# Side-chain changes in a minibinder against BshB2

The target was the bacillithiol biosynthesis deacetylase BshB2 from Brevibacillus.

Target sequence: MKPQVLVVFPHPDDETFGLGGSLILHAKAGTPITYLCGTLGEMGRQMGSPITANRETLPQIRKRELQEACRMLGISDLRMMGYHDKMVEFEDRAALVERIYQTMLETHPTVVYTYYPGHCVHPDHEAMAEATIEAMMRFPLAERPVLYCHAFSHNHLEVLGEPDQLVDISSVANEKMQAIKAHFTQTAKMLENIKNELASPKSPMRHWLTQERFYTYKWPDQA

Starting binder sequence: MKELLEQIKETLQKFVESGGEDDEVQDKLIDLIIEMFFGALKKMAETGKDLFTHIKQIMFVMRLLASGNLDLDAKDEIIKIFENVV

In silico complex, binder last:
Amino acid sequence: MKPQVLVVFPHPDDETFGLGGSLILHAKAGTPITYLCGTLGEMGRQMGSPITANRETLPQIRKRELQEACRMLGISDLRMMGYHDKMVEFEDRAALVERIYQTMLETHPTVVYTYYPGHCVHPDHEAMAEATIEAMMRFPLAERPVLYCHAFSHNHLEVLGEPDQLVDISSVANEKMQAIKAHFTQTAKMLENIKNELASPKSPMRHWLTQERFYTYKWPDQA
Amino acid sequence: MKELLEQIKETLQKFVESGGEDDEVQDKLIDLIIEMFFGALKKMAETGKDLFTHIKQIMFVMRLLASGNLDLDAKDEIIKIFENVV
């Protein structure tokens, strides 16, 4: 099968912080990337530093930021699903599952990225993760893509063990940082605090940009 | 980092008590979380202990706070995430 990546997350910037380096590496290898982004992060409270947005303008600004970040990551097929921030858990689950399943039939992914259900810490992330797994389980195990997941719960290392997929992203660290900067309204305060650290080649901050880590999801129908 | 954790606990409690509506407390909390993030990176660099996953969790909490998505009912979960690097 030809390599094909599907990314499924609810909020703009989800694709960048934990996954941006891996996506750049996929794109450099010529692997097409489809991203189902659930919302435009409309309920965000950060409006930039200095302030560049308000409640009415923020969704369109975050849309432009998301589009720019996707270009920098090499995501060629961004699909904005049009759900509302903080409301994904209340959407018709069967319809959400069906949209993800139909995207998989169209794009034939070999690898899928999402959050680990039960370990997402946020209801929108839980809803998207659960729907992704439900859609993927409609495929026979032999035809099912590999699923890589992020986990963020305080006890996930105790419950799940160590992440089993370790990706060296050192070669694309600068490109990942550009994608982080593209999400300006959400990252400007953090970047103001770290810019001197980024200028230093020996800064501990550079170590943060060397790896990305994932769990390979273990299916319940797997032996 | 134990002193920093106690400051985060105190500031997070004030943030929750305000219903998440006190911008000055929010700004202080973000600054403290960024300091915890740097502290964890420095600890990893100095000790060789693998804290990479914990650093990712700290950054995730900071993102939730910045985006207005910090669940005020999840205070204990959040504190436990920070406790993991102390």
């Amino acid at each position: 099968m030809k390599p094909q990546v599907l990314v499924v997350f609810p909020h703009p910037d989800d694709e960048t912080f934990g996954l941006g380096g891996s996506l750049i590496l996929h794109a450099k290898a010529g692997t097409p990337i489809t991203y189902l982004c659930g919302t435009l992060g409309e309920m965000g409270r950060q409006m930039g530093s200095p302030i560049t947005a308000n409640r009415e303008t923020l969704p369109q600004i975050r849309k432009r930021e998301l589009q720019e970040a996707c270009r920098m990551l090499g995501i060629s097929d961004l699909r904005m699903m049009g759900y509302h921030d903080k409301m994904v858990e209340f959407e018709d689950r069967a319809a959400l599952v069906e949209r993800i399943y139909q995207t998989m039939l169209e794009t034939h992914p070999t690898v899928v990225y999402t959050y680990y259900p039960g370990h997402c810490v946020h209801p929108d992330h839980e809803a998207m993760a659960e729907a992704t797994i439900e859609a993927m389980m409609r495929f026979p195990l032999a035809e099912r893509p590999v699923l890589y997941c992020h986990a963020f719960s305080h006890n996930h290392l105790e419950v799940l063990g160590e992440p089993d997929q370790l990706v060296d992203i050192s070669s694309v660290a600068n490109e990942k940082m550009q994608a982080i900067k593209a999400h300006f309204t959400q990252t400007a305060k953090m970047l103001e605090n770290i810019k001197n650290e980024l200028a230093s080649p020996k800064s501990p901050m550079r170590h943060w940009l060397t790896q990305e880590r994932f769990y390979t999801y273990k299916w319940p129908d797997q032996a | 980092m134990k002193e920093l954790l106690e400051q985060i606990k105190e500031t997070l409690q004030k943030f929750v008590e305000s219903g998440g509506e006190d911008d000055e407390v929010q700004d202080k909390l973000i600054d403290l979380i960024i300091e915890m993030f740097f502290g964890a990176l420095k600890k990893m660099a100095e000790t060789g202990k693998d804290l990479f996953t914990h650093i990712k969790q700290i950054m995730f909490v900071m993102r939730l706070l910045a985006s207005g998505n910090l669940d005020l009912d999840a205070k204990d979960e959040i504190i436990k995430i920070f406790e993991n690097v102390v």

All structures and binding outcomes were predicted from computer-generated interfaces rather than measured.

## F37T and I81S

With F37T and I81S, binding was predicted to be poorer than for the starting design, which remained the running best. In binder helix 2, Phe37 had rested against the target's Met205 and Trp208, whereas threonine made no lasting contact. In helix 4, Ile81 had leaned on target His154, which serine only grazed. Both changes removed hydrophobic surface, and either could have caused the loss.

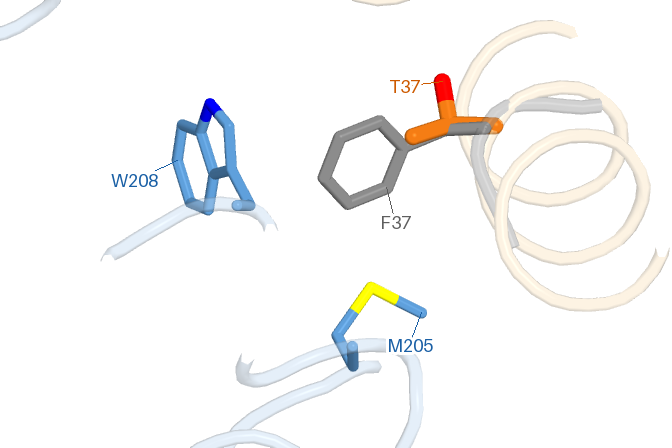
F37T beside target Met205 and Trp208, with the old side chain gray, the new one orange and target residues blue. These views use one predicted model apiece and draw its polar contacts as dashes; the discussion ignores those that don't recur across predictions.

## K42I and E77N

The candidate carrying K42I and E77N bound worse in the prediction and was set aside. Binder Ile42 settled against target Pro204, which lysine had only brushed. However, Glu77 had hydrogen-bonded to the backbone and side chain of target His154, and the shorter asparagine scarcely reached it. Those lost bonds plausibly outweighed the new contact, although neither change was tested alone.

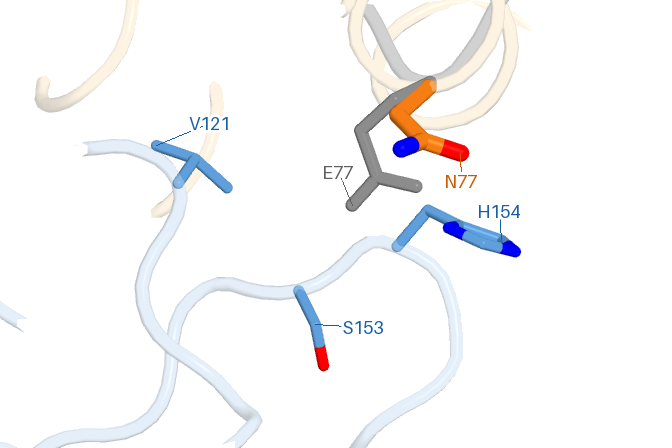
E77N with target Val121, Ser153 and His154.

## G20I and D31Y

Adding G20I and D31Y was expected to make binding far weaker, and neither was kept. The binder's loop residue Gly20 had lain at the fringe of target Arg45, while Asp31 had formed a salt bridge with target Lys189. The candidate could not be placed reliably, so lost charge pairing and reduced loop flexibility were only possible explanations.

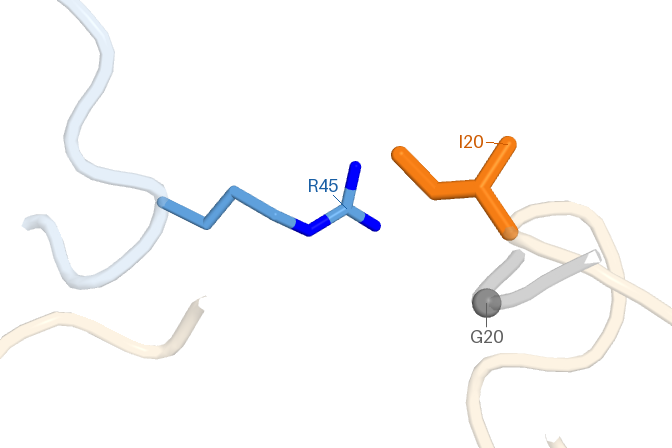
G20I near target Arg45, with the candidate laid onto the earlier design's pose.

## L64Y

In terms of predicted binding, L64Y made the binder inferior to the running best and was dropped. Leu64, in binder helix 3, had contacted target His122; tyrosine instead met His125 and hydrogen-bonded to it. Elsewhere, the salt bridge to target Lys189 passed from binder Asp31 to Asp27. The new interactions apparently did not make up for the fit of the smaller leucine.

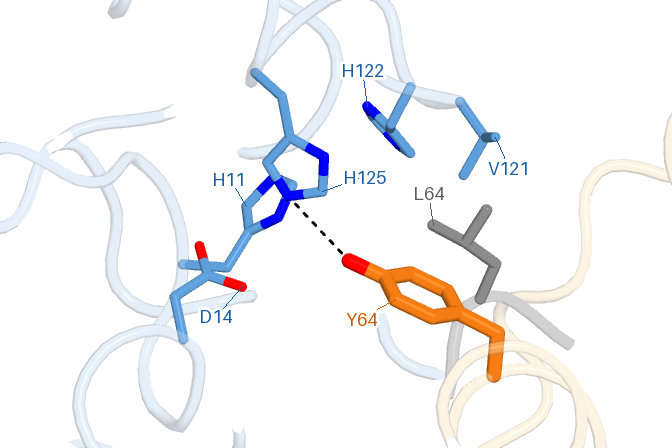
L64Y among target His11, Asp14, Val121, His122 and His125.

## T53Y and F60H

With the running best as the baseline, T53Y and F60H sharply lowered computed affinity and were discarded. In binder helix 3, Thr53 had touched target His156 and Leu157, while Phe60 had nestled among target Tyr115, Val121, His125 and Phe152. No dependable binding arrangement emerged. Polar histidine may have suited that largely aromatic pocket poorly, or tyrosine may have crowded position 53.

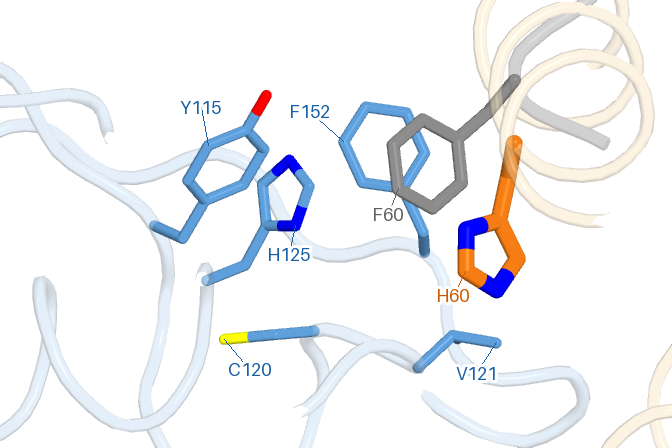
F60H, superimposed on the earlier design's pose, with target Tyr115, Val121, His125 and Phe152.

## I34H

Relative to the running best, I34H weakened the modelled association and was not retained. Both side chains at this helix 2 position lay against target Asn193. Farther away, binder Asp71 gained contact with target Pro123, and binder Gln57 lost contact with target His156. These shifts did not clearly explain the result.

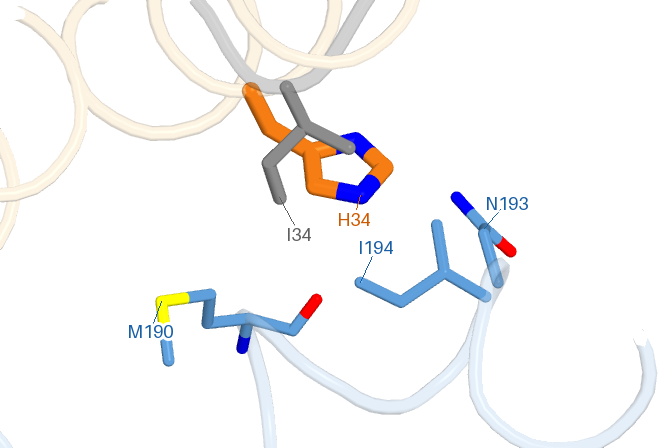
I34H beside target Met190, Asn193 and Ile194.

## I81R

When I81R was made, binding was predicted to be far poorer, so isoleucine stayed. Binder Ile81 had offered a nonpolar surface to target His154, but with arginine the binder's placement became uncertain. A long, charged side chain was presumably hard to accommodate there.

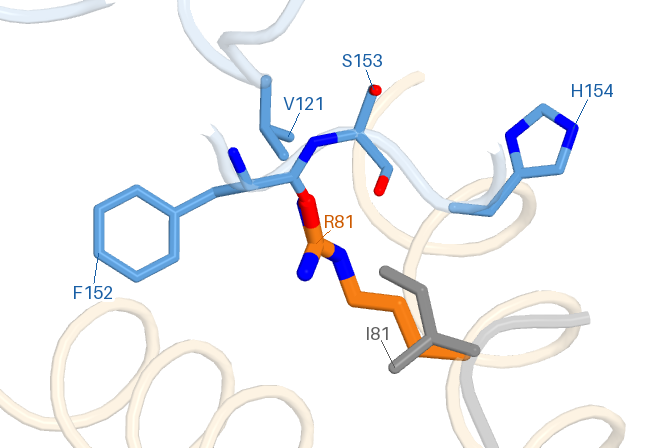
I81R with target Val121, Phe152, Ser153 and His154.

## T53W

The T53W candidate bound worse in the model and was rejected. Tryptophan preserved threonine's contacts with target His156 and Leu157 and extended to Pro163, Arg213 and Tyr215. Meanwhile, binder Gln57 lost its contact with His156, and binder Met59 parted from target Phe17. The bulky ring may have gained its reach by disturbing the rest of helix 3.

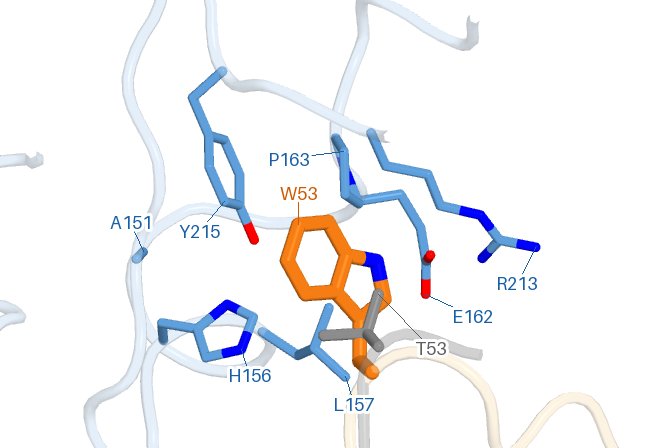
T53W among target His156, Leu157, Pro163, Arg213 and Tyr215.

## Q57F

Adding Q57F was expected to weaken binding, and the running best stood. Gln57, in binder helix 3, had hydrogen-bonded to the backbone of target Phe152 and Ser153. Phenylalanine still touched target Phe152 and His156 but could not form those bonds, suggesting that the amide mattered. Binder Ile30 and Lys56 also lost contacts with target Lys189 and Phe152, respectively.

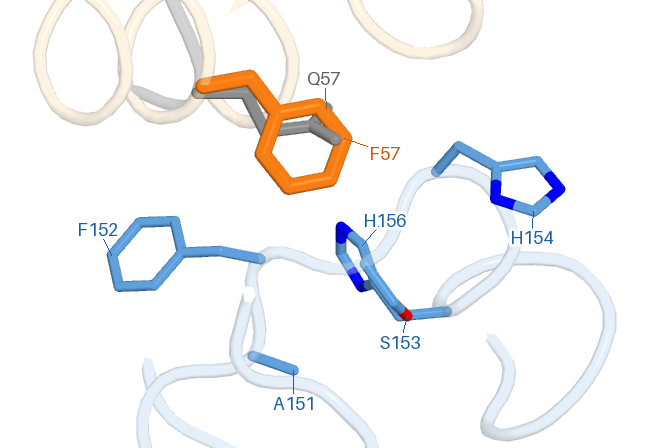
Q57F beside target Phe152, Ser153 and His156.

## Q57Y and K80H

For predicted binding, Q57Y and K80H left the candidate far inferior to the running best, and both were dropped. They replaced the amide that had bonded to the target's backbone and a helix 4 lysine that had lain along target His154. The complex was too uncertain for new contacts to be read. The outcome was consistent with position 57 disfavoring aromatic rings, although K80H may have contributed.

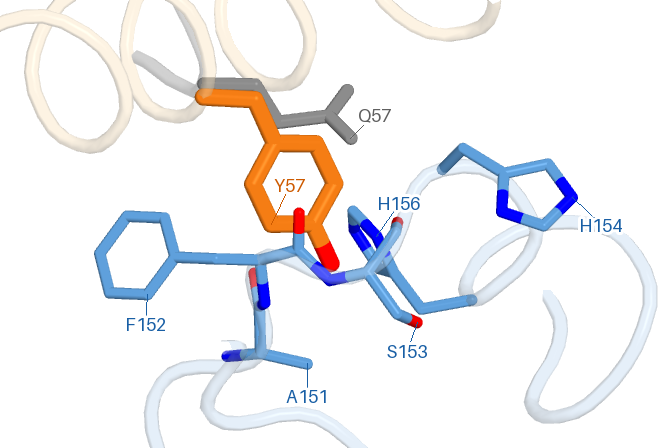
Q57Y, overlaid on the earlier design's pose, near target Phe152, Ser153 and His156.

## D31L and F37I

Against the running best, D31L and F37I greatly lowered predicted affinity and were not adopted. Binder Asp31 had paired with target Lys189, and binder Phe37 had covered target Met205 and Trp208. The candidate found no convincing orientation. Losing the charge, the ring or both may have loosened the hold of helix 2.

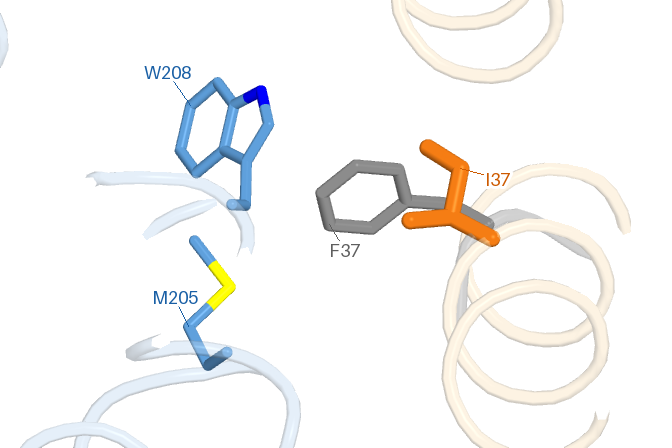
F37I, placed on the earlier design's pose, with target Met205 and Trp208.

## N69H

Relative to the running best, N69H left the modelled association about the same and was not carried forward. Asn69, in a binder loop, had touched target Lys86 and hydrogen-bonded to His122. Histidine retained both partners and added hydrogen bonds to target His11 and Asp85. The contacts did not explain the lack of benefit, though stripping water from polar groups can offset new bonds.

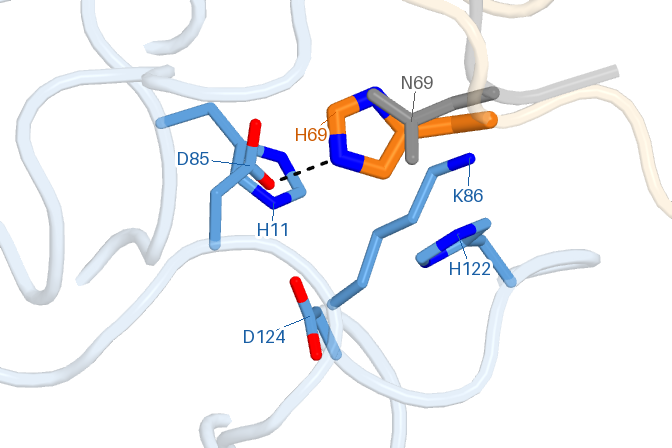
N69H among target His11, Asp85, Lys86 and His122.

## K56S

With K56S, binding was predicted to be better, and this candidate became the running best. Lys56, in binder helix 3, had rested on target Phe152. Serine instead hydrogen-bonded to target Trp208, and the neighboring binder Ile55 gained contact with the same residue. The small hydroxyl side chain may have let the helix sit more snugly against the tryptophan.

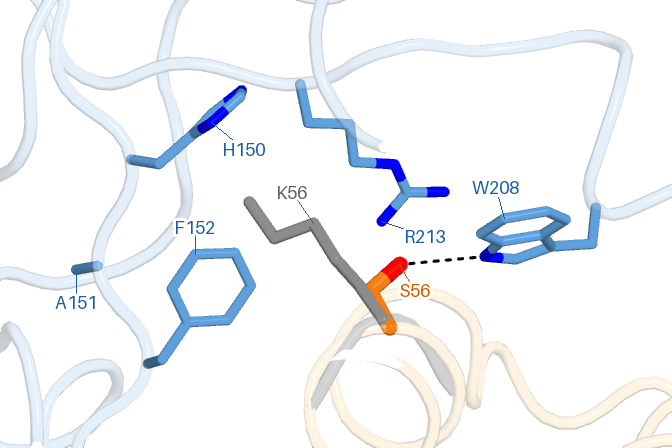
K56S with target Phe152, Trp208 and Arg213.

## I30E and T53Q

The candidate adding I30E and T53Q to K56S bound better in the prediction and became the running best. In binder helix 2, Ile30 had merely touched target Gln46 and Lys189; glutamate formed a hydrogen bond with the former and a salt bridge with the latter. Binder Asp27 also engaged Lys189.

Binder Thr53 had contacted target Leu157 in this background. Glutamine kept that contact, reached target Pro163 and hydrogen-bonded to His156. Both changes plausibly gave polar target groups better partners, but their contributions could not be separated.

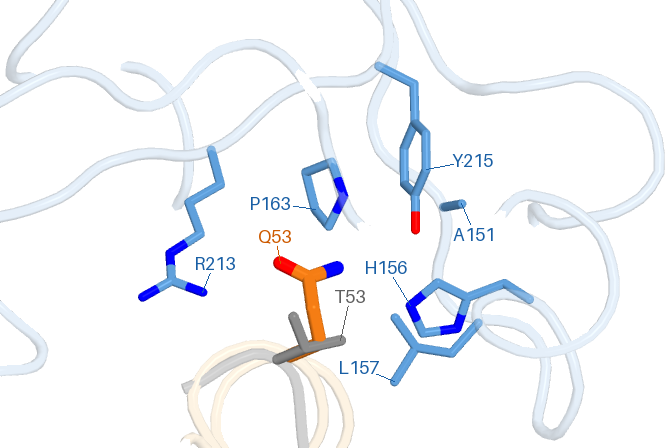
T53Q beside target His156, Leu157 and Pro163.

## F52E

Adding F52E was expected to make little difference to binding, so phenylalanine was retained. Phe52, in binder helix 3, had contacted target Trp208, Gln211 and Arg213. Glutamate kept Gln211 and Arg213 but lost Trp208, as did binder Ile55 and Ser56. Attraction to Arg213 might have compensated, but no salt bridge from Glu52 appeared, and the outcome remained unexplained.

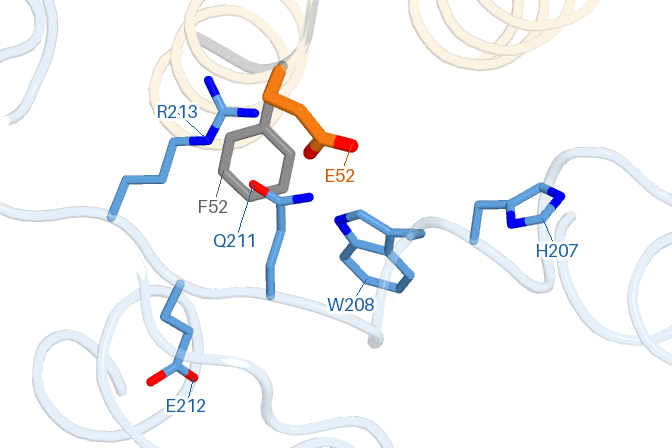
F52E with target Trp208, Gln211 and Arg213.

## The design with I30E, T53Q and K56S

The overall best design carried I30E, T53Q and K56S and was predicted to bind far better than the start.

Final sequence: MKELLEQIKETLQKFVESGGEDDEVQDKLEDLIIEMFFGALKKMAETGKDLFQHISQIMFVMRLLASGNLDLDAKDEIIKIFENVV

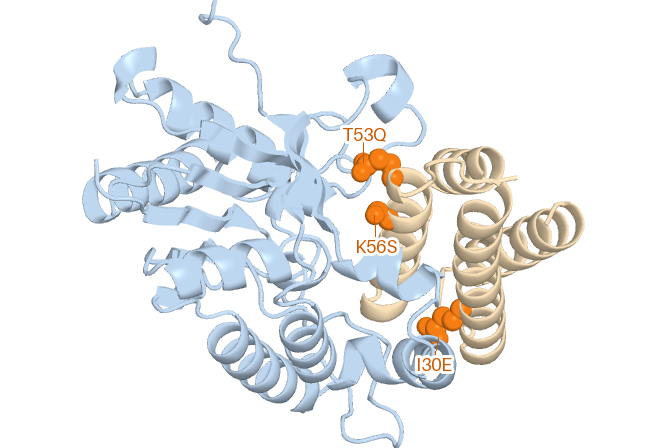
The final complex, with the target pale blue, the binder pale orange and the side chains changed by I30E, T53Q and K56S as orange spheres.

## What the predictions favored

On binder helix 2, the predictions favored acidic residues at positions 27, 30 and 31 around target Lys189, isoleucine over histidine at 34, and Phe37 against target Met205 and Trp208. On helix 3, they favored a small hydrogen-bonding residue at 56, glutamine at 53 and 57, Phe60 in the aromatic pocket, and leucine over tyrosine at 64. Helix 4 held target His154 through hydrogen bonds from Glu77 and nonpolar contact from Ile81.

The preferred residues at 30, 31, 37, 53, 60 and 77 were inferred from paired changes. Asp27 was never varied, nor were the salt bridges from binder Arg63 to target Asp13 and Asp14, or from binder Glu21 and Asp23 to target Arg45.

Positions 52 and 69 tolerated the replacements tried. The predictions argued against large aromatic side chains at 53, 57 and 64, arginine at 81 and, less certainly, removing the charge at 31. Overall, they favored well-matched polar partners around preserved hydrophobic contacts over added bulk.